Replacements in an antibody Fv designed against Alkalihalophilus pyruvate kinase

The target is pyruvate kinase from Alkalihalophilus, possibly a single domain of it.

Target sequence: MEKYTVDRIEDGQMAVLLKRDDEKISKDVSLDDLPKGISEGDILSIRFDEQGNIVQAKILKVEKEAALKKANDLLEKLRNKNKKS

Starting Fv, with each chain numbered sequentially: VH: DVQLQESGPSLVKPSQTLSLTCSVTGDSITSGIWSWIRKFPGNRLEYMGYVSYQGRILYNPSLKSRISITRDTSKNQYYLDLNSVTTEDTATYYCANRSLSYWGQGTLVTVSA VL: DIVLTQSPATLSVTPGNSVSLSCRASQSVSKSLHWYQQKSHESPRLLIKFTSKLQSGIPSRFSGSGSGTDFTLSINSVETEDFGMYFCQQSSQFPYTFGGGTKLEIK

Predicted complex (target, then binder):
Amino acid sequence: MEKYTVDRIEDGQMAVLLKRDDEKISKDVSLDDLPKGISEGDILSIRFDEQGNIVQAKILKVEKEAALKKANDLLEKLRNKNKKS
Amino acid sequence: DVQLQESGPSLVKPSQTLSLTCSVTGDSITSGIWSWIRKFPGNRLEYMGYVSYQGRILYNPSLKSRISITRDTSKNQYYLDLNSVTTEDTATYYCANRSLSYWGQGTLVTVSA
Amino acid sequence: DIVLTQSPATLSVTPGNSVSLSCRASQSVSKSLHWYQQKSHESPRLLIKFTSKLQSGIPSRFSGSGSGTDFTLSINSVETEDFGMYFCQQSSQFPYTFGGGTKLEIK
Repeated sequence: MEKYTVDRIEDGQMAVLLKRDDEKISKDVSLDDLPKGISEGDILSIRFDEQGNIVQAKILKVEKEAALKKANDLLEKLRNKNKKS
Repeated sequence: DVQLQESGPSLVKPSQTLSLTCSVTGDSITSGIWSWIRKFPGNRLEYMGYVSYQGRILYNPSLKSRISITRDTSKNQYYLDLNSVTTEDTATYYCANRSLSYWGQGTLVTVSA
Repeated sequence: DIVLTQSPATLSVTPGNSVSLSCRASQSVSKSLHWYQQKSHESPRLLIKFTSKLQSGIPSRFSGSGSGTDFTLSINSVETEDFGMYFCQQSSQFPYTFGGGTKLEIK
């Protein structure tokens, strides 16, 4: 199982996946091969067969929520003035 | 719908920098991933690289440190700079979205003394 | 880099006949193999995405098949408007690569 980020969904049919430990590894996959209800920014756990076909894919909700919290905390830390809407 | 248009010089001298602009209409460049592709004489196509909506870049290793892809979100444009060109860089240059479903018209750039 | 080899380099066909164009990959690209048409003085046109997904506005006489390393673009009953260059392209592994093309010409 390898972890990927859904970097982009294009044309309603294609997901751009970036490997989380090496974003130079970028691959395109059909949305038909992924779990329903994926969104940009989702973190996926994927198992590929020897031909590179997706045989198992799972949305990692806990890791997505943790990544969002870290990003929000960093933004608040970088802003030293009251948030302006 | 999305439209892309390349612009820049059609003639560049060896050792100079080839600089091209892609103007995007019908979508914001901050909402997509944008590519440069070139086609050499003899119909060989090469995917050069892209810039993401977050400004992240990925370059074809064959172009190494010669390539730079940048953007100006206020102008809705993204750019190709290719340094130290030779006659082997003579090609038609295309801008396109990431899925390659929208292409510019292409611009021929000739590298000649 | 993944090399895509297209054959034949040139294919002459009488309109009304059917043809198949081959694309072979140096290693598996799974289903991430796409087909483009390029007519003279035009930009490439996406025909088929992910091996067999016919794109909107593309005539149904075009179809794609294959998997892993061996892929085919089929055109049933070729029409005069179909002549031009055909390229395959993979996006399974960066750098993404194109085949050398097949020229479809009327004869």

All structures and binding effects here are computed estimates that experiments would have to confirm.

The first variant was H:I33H in CDR-H1 (H: and L: mark the heavy and light chains, and target residues have no prefix). The isoleucine had packed against R8. This variant was predicted to bind more tightly than the starting design and became the running best. Histidine kept that packing and hydrogen-bonded to D7, while H:N97 and the H:R98 backbone gained bonds to E10. H:Y53 lost its bond to D7, and H:R56 its salt bridge to E23. A polar ring probably suits this charged patch better than an aliphatic side chain.

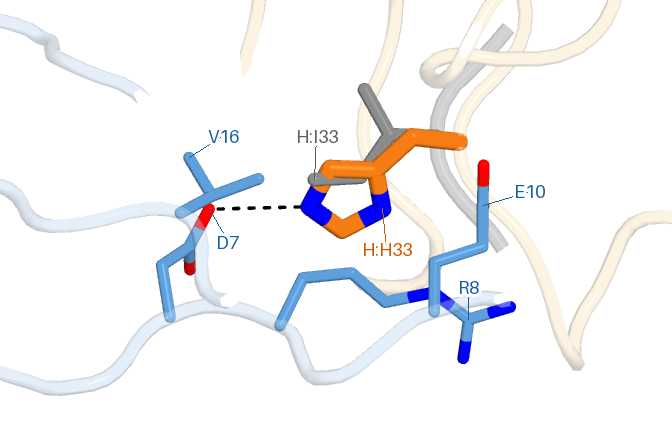
H:I33H with D7, R8, E10 and V16, showing the old side chain in gray, the new one in orange and target residues in blue. Dashes in these pictures mark polar contacts in a single prediction; the discussion ignores those that don't recur across predictions.

Next came H:S99N + L:S30L. In CDR-H3, H:S99 had hydrogen-bonded to E10 and D11 and packed against E10 and M14. In CDR-L1, L:S30 had rested on G52 and N53, bonding to the latter. The pair greatly reduced predicted affinity. No reliable binding mode emerged, but either site may have lacked room for a larger residue.

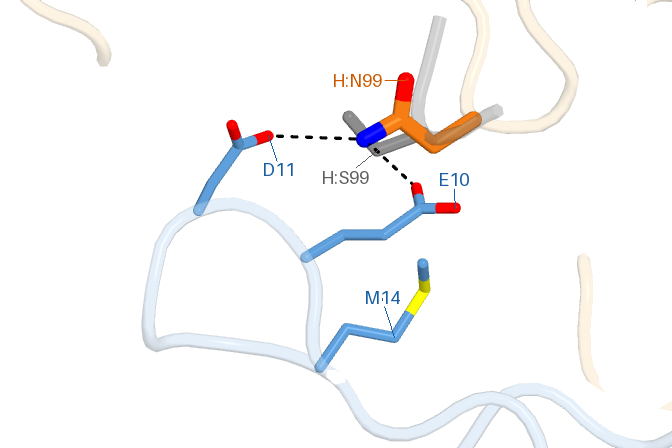
H:S99N with E10, D11 and M14.

H:Y53W + H:Q54Y changed CDR-H2, where the tyrosine now lay against E40 and bonded to it, and the glutamine bonded to D7. These replacements were predicted to be highly detrimental to binding. The complex could not be modelled with confidence, perhaps because adjacent bulky rings crowded the loop.

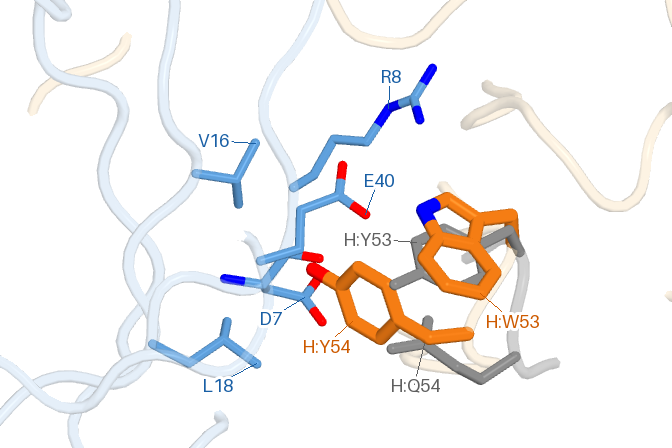
H:Y53W + H:Q54Y laid onto the earlier design's pose, with D7, R8, V16, L18 and E40.

In H:S31R + L:S91T, the CDR-H1 serine had bonded to R8 through its backbone. The CDR-L3 serine had packed against D28, with both a backbone-to-backbone bond and a further hydrogen bond. The variant was predicted to bind more tightly than the running best and took its place. Both new residues kept the old contacts, while H:H33 went from bonding with D7 to packing on it. The contacts did not explain the gain or show which replacement caused it.

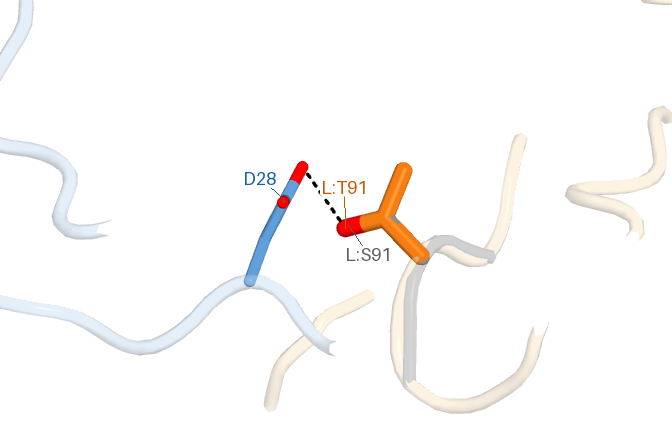
L:S91T with D28.

H:Y50R + L:T91I replaced a CDR-H2 tyrosine that only grazed L18 and S26, along with the threonine holding D28. Computed affinity fell sharply. With no dependable pose, I can only suggest that isoleucine was too large and nonpolar beside D28, or that arginine fitted poorly near L18.

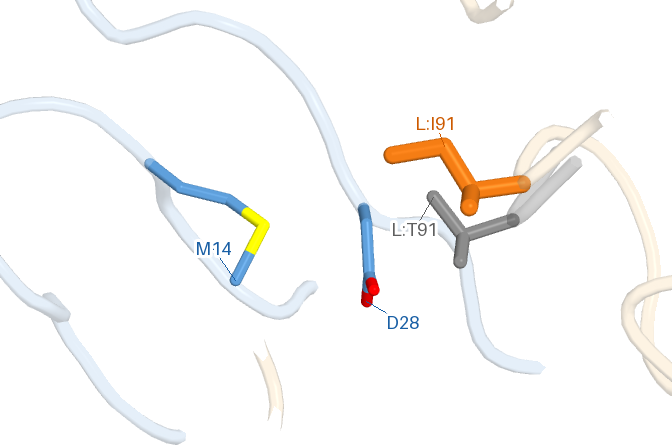
L:T91I with M14 and D28.

H:R56N + H:S101I + L:S30T altered a CDR-H2 salt bridge to D7, a CDR-H3 hydrogen bond to D11 and the serine against G52 and N53. Together they were predicted to harm binding severely. The Fv could not be placed reliably. Removing partners for the aspartates was a plausible cause, though branching at L:30 might also have mattered.

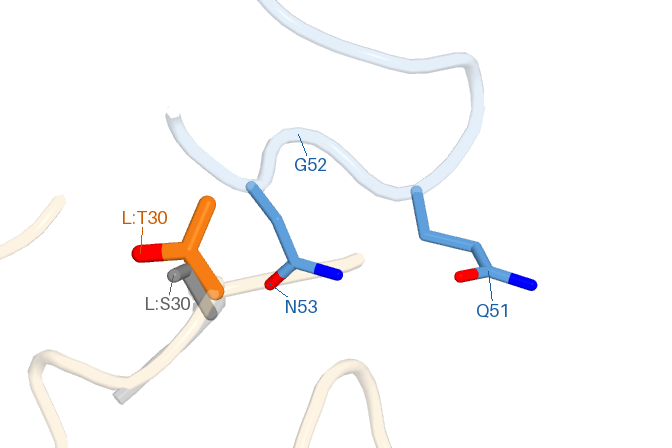
L:S30T with Q51, G52 and N53.

H:H33G + H:Y53S + H:S99P removed the histidine on D7 and R8, the tyrosine on E40 and the serine bonded to E10 and D11. This variant was expected to bind far less tightly than the running best. H:S53 bonded to D7, but glycine hardly reached the target, and proline packed against E10, M14 and V16 without hydrogen bonds. H:N97 and H:R98 lost their bonds to E10, and H:R56 its salt bridge. H:D27 paired with R8, but H:R31 also brought a like charge near it. Proline has neither a backbone NH nor a hydroxyl, so it may have helped unravel the E10 network.

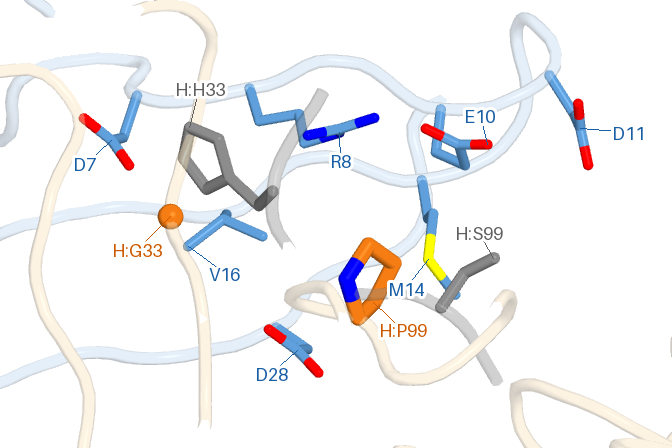
H:S99P and H:H33G with D7, R8, E10, D11, M14, V16 and D28.

L:S30D changed only the serine that sat on G52 and bonded to N53. It greatly reduced predicted affinity. No trustworthy pose was obtained. Aspartate may have been repelled by nearby D33, but since the leucine and threonine variants also fared badly, a tight fit against the target's loop was another possibility.

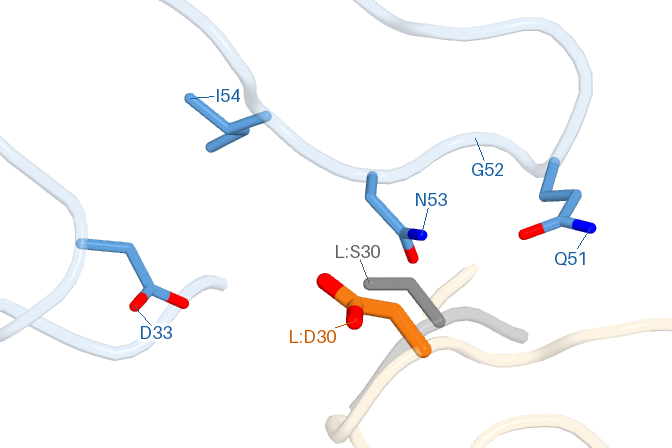
L:S30D with D33, Q51, G52, N53 and I54.

In L:F50Y + L:Y96D, the CDR-L2 phenylalanine had covered M14, D28, V29 and S30, and the CDR-L3 tyrosine had bonded to S26. The combination was predicted to be very damaging to binding. L:Y50 bonded to the V29 backbone but no longer packed against D28, while L:D96 made no lasting contact. H:R98 also came off V16. The added hydroxyl may have shifted the ring, or the new negative charge may have been unwelcome facing an acidic surface.

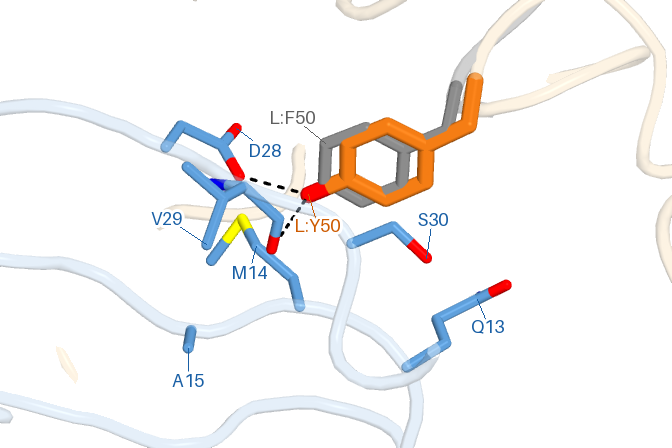
L:F50Y with Q13, M14, A15, D28, V29 and S30.

L:S92W replaced a CDR-L3 serine that merely brushed S26 and K27. The variant was predicted to bind less tightly than the running best. Tryptophan packed against K27, F48 and G52 and made a backbone bond to K27, yet H:N97 and H:R98 lost their bonds to E10. The large ring may have gained local contact by displacing the heavy chain.

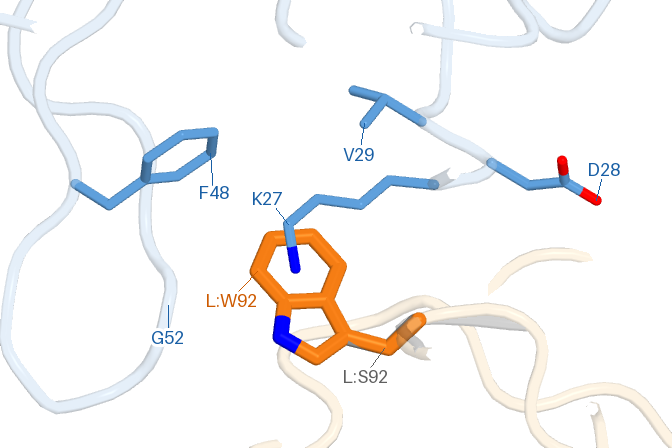
L:S92W with K27, D28, V29, F48 and G52.

L:F50E exchanged the ring lying across M14, D28, V29 and S30 for a carboxylate. Modelled affinity dropped steeply. The binding mode was left uncertain, but glutamate would probably sacrifice nonpolar packing and put a like charge beside D28.

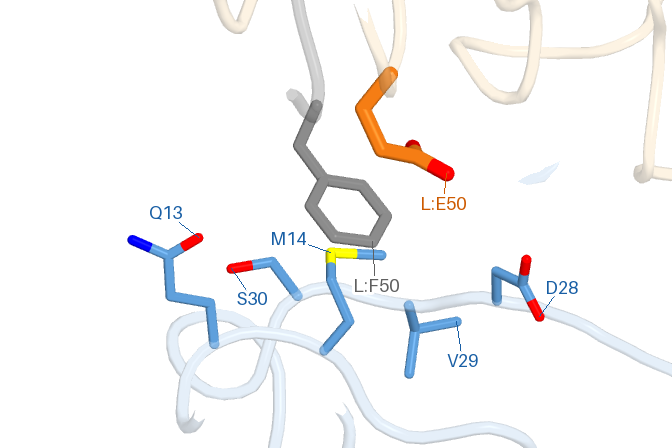
L:F50E with Q13, M14, D28, V29 and S30.

H:Y53S + L:S92M + L:Y96S replaced the tyrosine on E40, the serine skimming S26 and K27, and the tyrosine bonded to S26. The set was predicted to benefit binding and became the running best. Methionine packed against K27, neither new serine held a persistent contact, and L:T91 kept its backbone bond to D28 but lost the other. Flexible methionine may have fitted along the lysine without the disturbance seen with tryptophan, although shedding either tyrosine could also have helped.

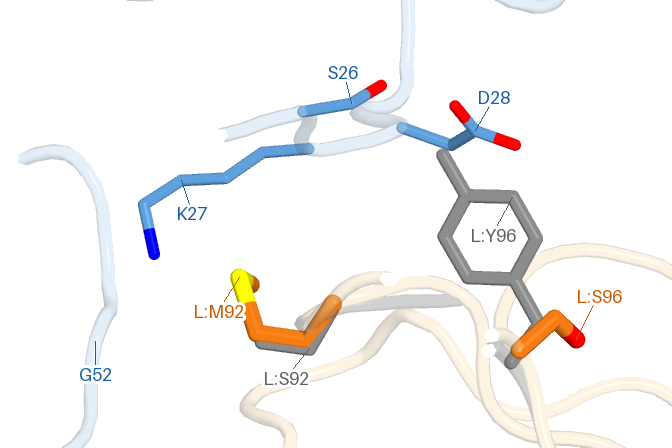
L:S92M and L:Y96S with S26, K27, D28 and G52.

H:R56K + L:T91S swapped the arginine paired with D7 and restored the original serine at D28. This variant was predicted to bind about as tightly as the running best and was not carried forward. Lysine bridged D7 and E23, serine regained the extra bond to D28, and L:F94 formed a backbone bond with S26. Both replacements preserved the existing chemistry, which probably explained the similar result despite the added bonds.

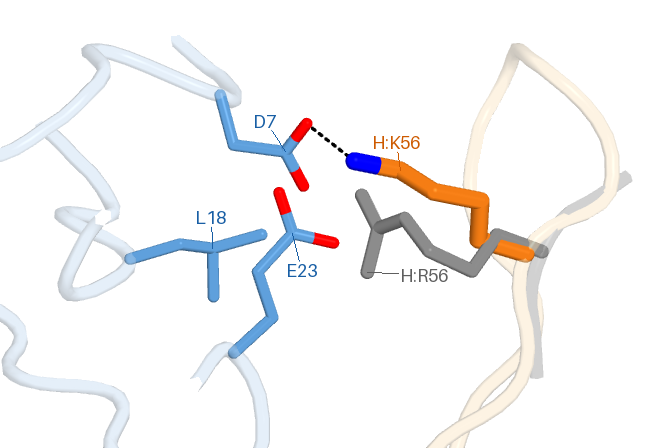
H:R56K with D7, L18 and E23.

L:F50I + L:T91V changed the ring over M14 and D28 through S30, together with the threonine against D28. The pair strongly reduced predicted affinity. No convincing pose was found. Isoleucine may not have reproduced the ring's flat surface, and valine offered D28 no hydroxyl.

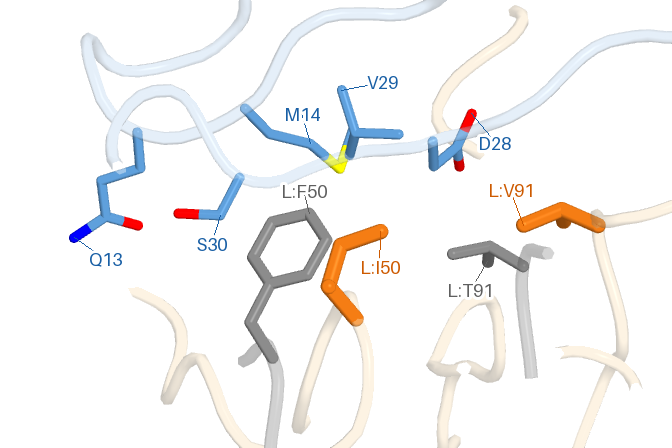
L:F50I and L:T91V with Q13, M14, D28, V29 and S30.

H:S99A + L:F50L removed the hydroxyl from the serine at E10 and D11 and replaced the phenylalanine spanning M14, D28, V29 and S30. This was predicted to be detrimental to binding. Alanine scarcely met E10, and leucine packed against Q13, M14 and S30 but missed D28 and V29. The H:N97 bond to E10 and the H:R56 salt bridge disappeared. New salt bridges from H:R98 to E10 and L:K31 to D33 apparently did not compensate.

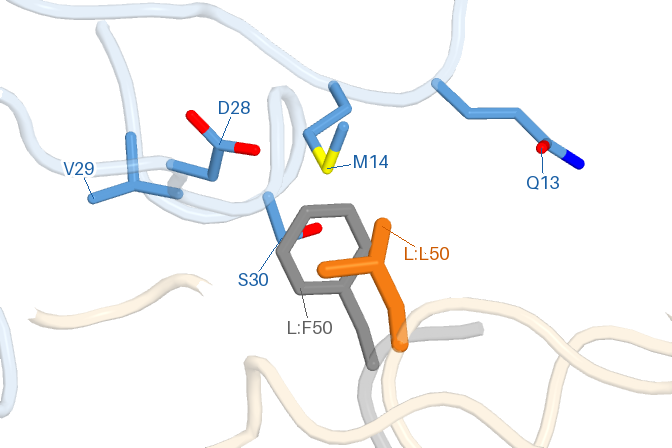
L:F50L with Q13, M14, D28, V29 and S30.

The overall best carried H:S31R + H:I33H + H:Y53S + L:S91T + L:S92M + L:Y96S. It had a confidently modelled interface and was predicted to bind far better than the starting design.

Its sequence: VH: DVQLQESGPSLVKPSQTLSLTCSVTGDSITRGHWSWIRKFPGNRLEYMGYVSSQGRILYNPSLKSRISITRDTSKNQYYLDLNSVTTEDTATYYCANRSLSYWGQGTLVTVSA VL: DIVLTQSPATLSVTPGNSVSLSCRASQSVSKSLHWYQQKSHESPRLLIKFTSKLQSGIPSRFSGSGSGTDFTLSINSVETEDFGMYFCQQTMQFPSTFGGGTKLEIK

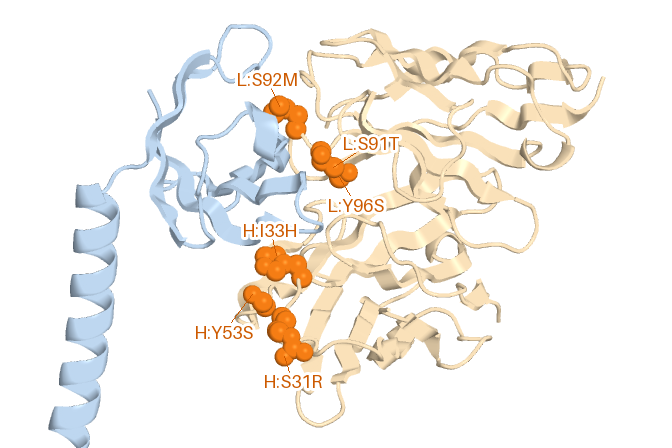
The whole final complex, with the target in pale blue, the binder in pale orange and side chains that differ from the start as orange spheres.

For this target, the predictions favored polar and basic partners for its acidic residues. That meant histidine at H:33 against D7 and R8, and arginine or lysine at H:56 for D7. In CDR-H3, H:N97, H:R98, H:S99 and H:S101 held E10 and D11, with the arginine also pairing with D28. On the light chain, they favored serine at L:30 against G52 and N53, phenylalanine at L:50 over M14 and D28 through S30, and serine or threonine at L:91 on D28. Methionine at L:92 was compatible with K27, and the tyrosines at H:53 and L:96 were dispensable in that combination.

The predictions argued against acidic residues at L:30 and L:50 and tryptophan at L:92. Variants that replaced H:S99 or made L:91 nonpolar also fared poorly, though always with other replacements present. Extra contacts alone were a poor guide, especially when they came at the expense of the hydrogen bonds around E10.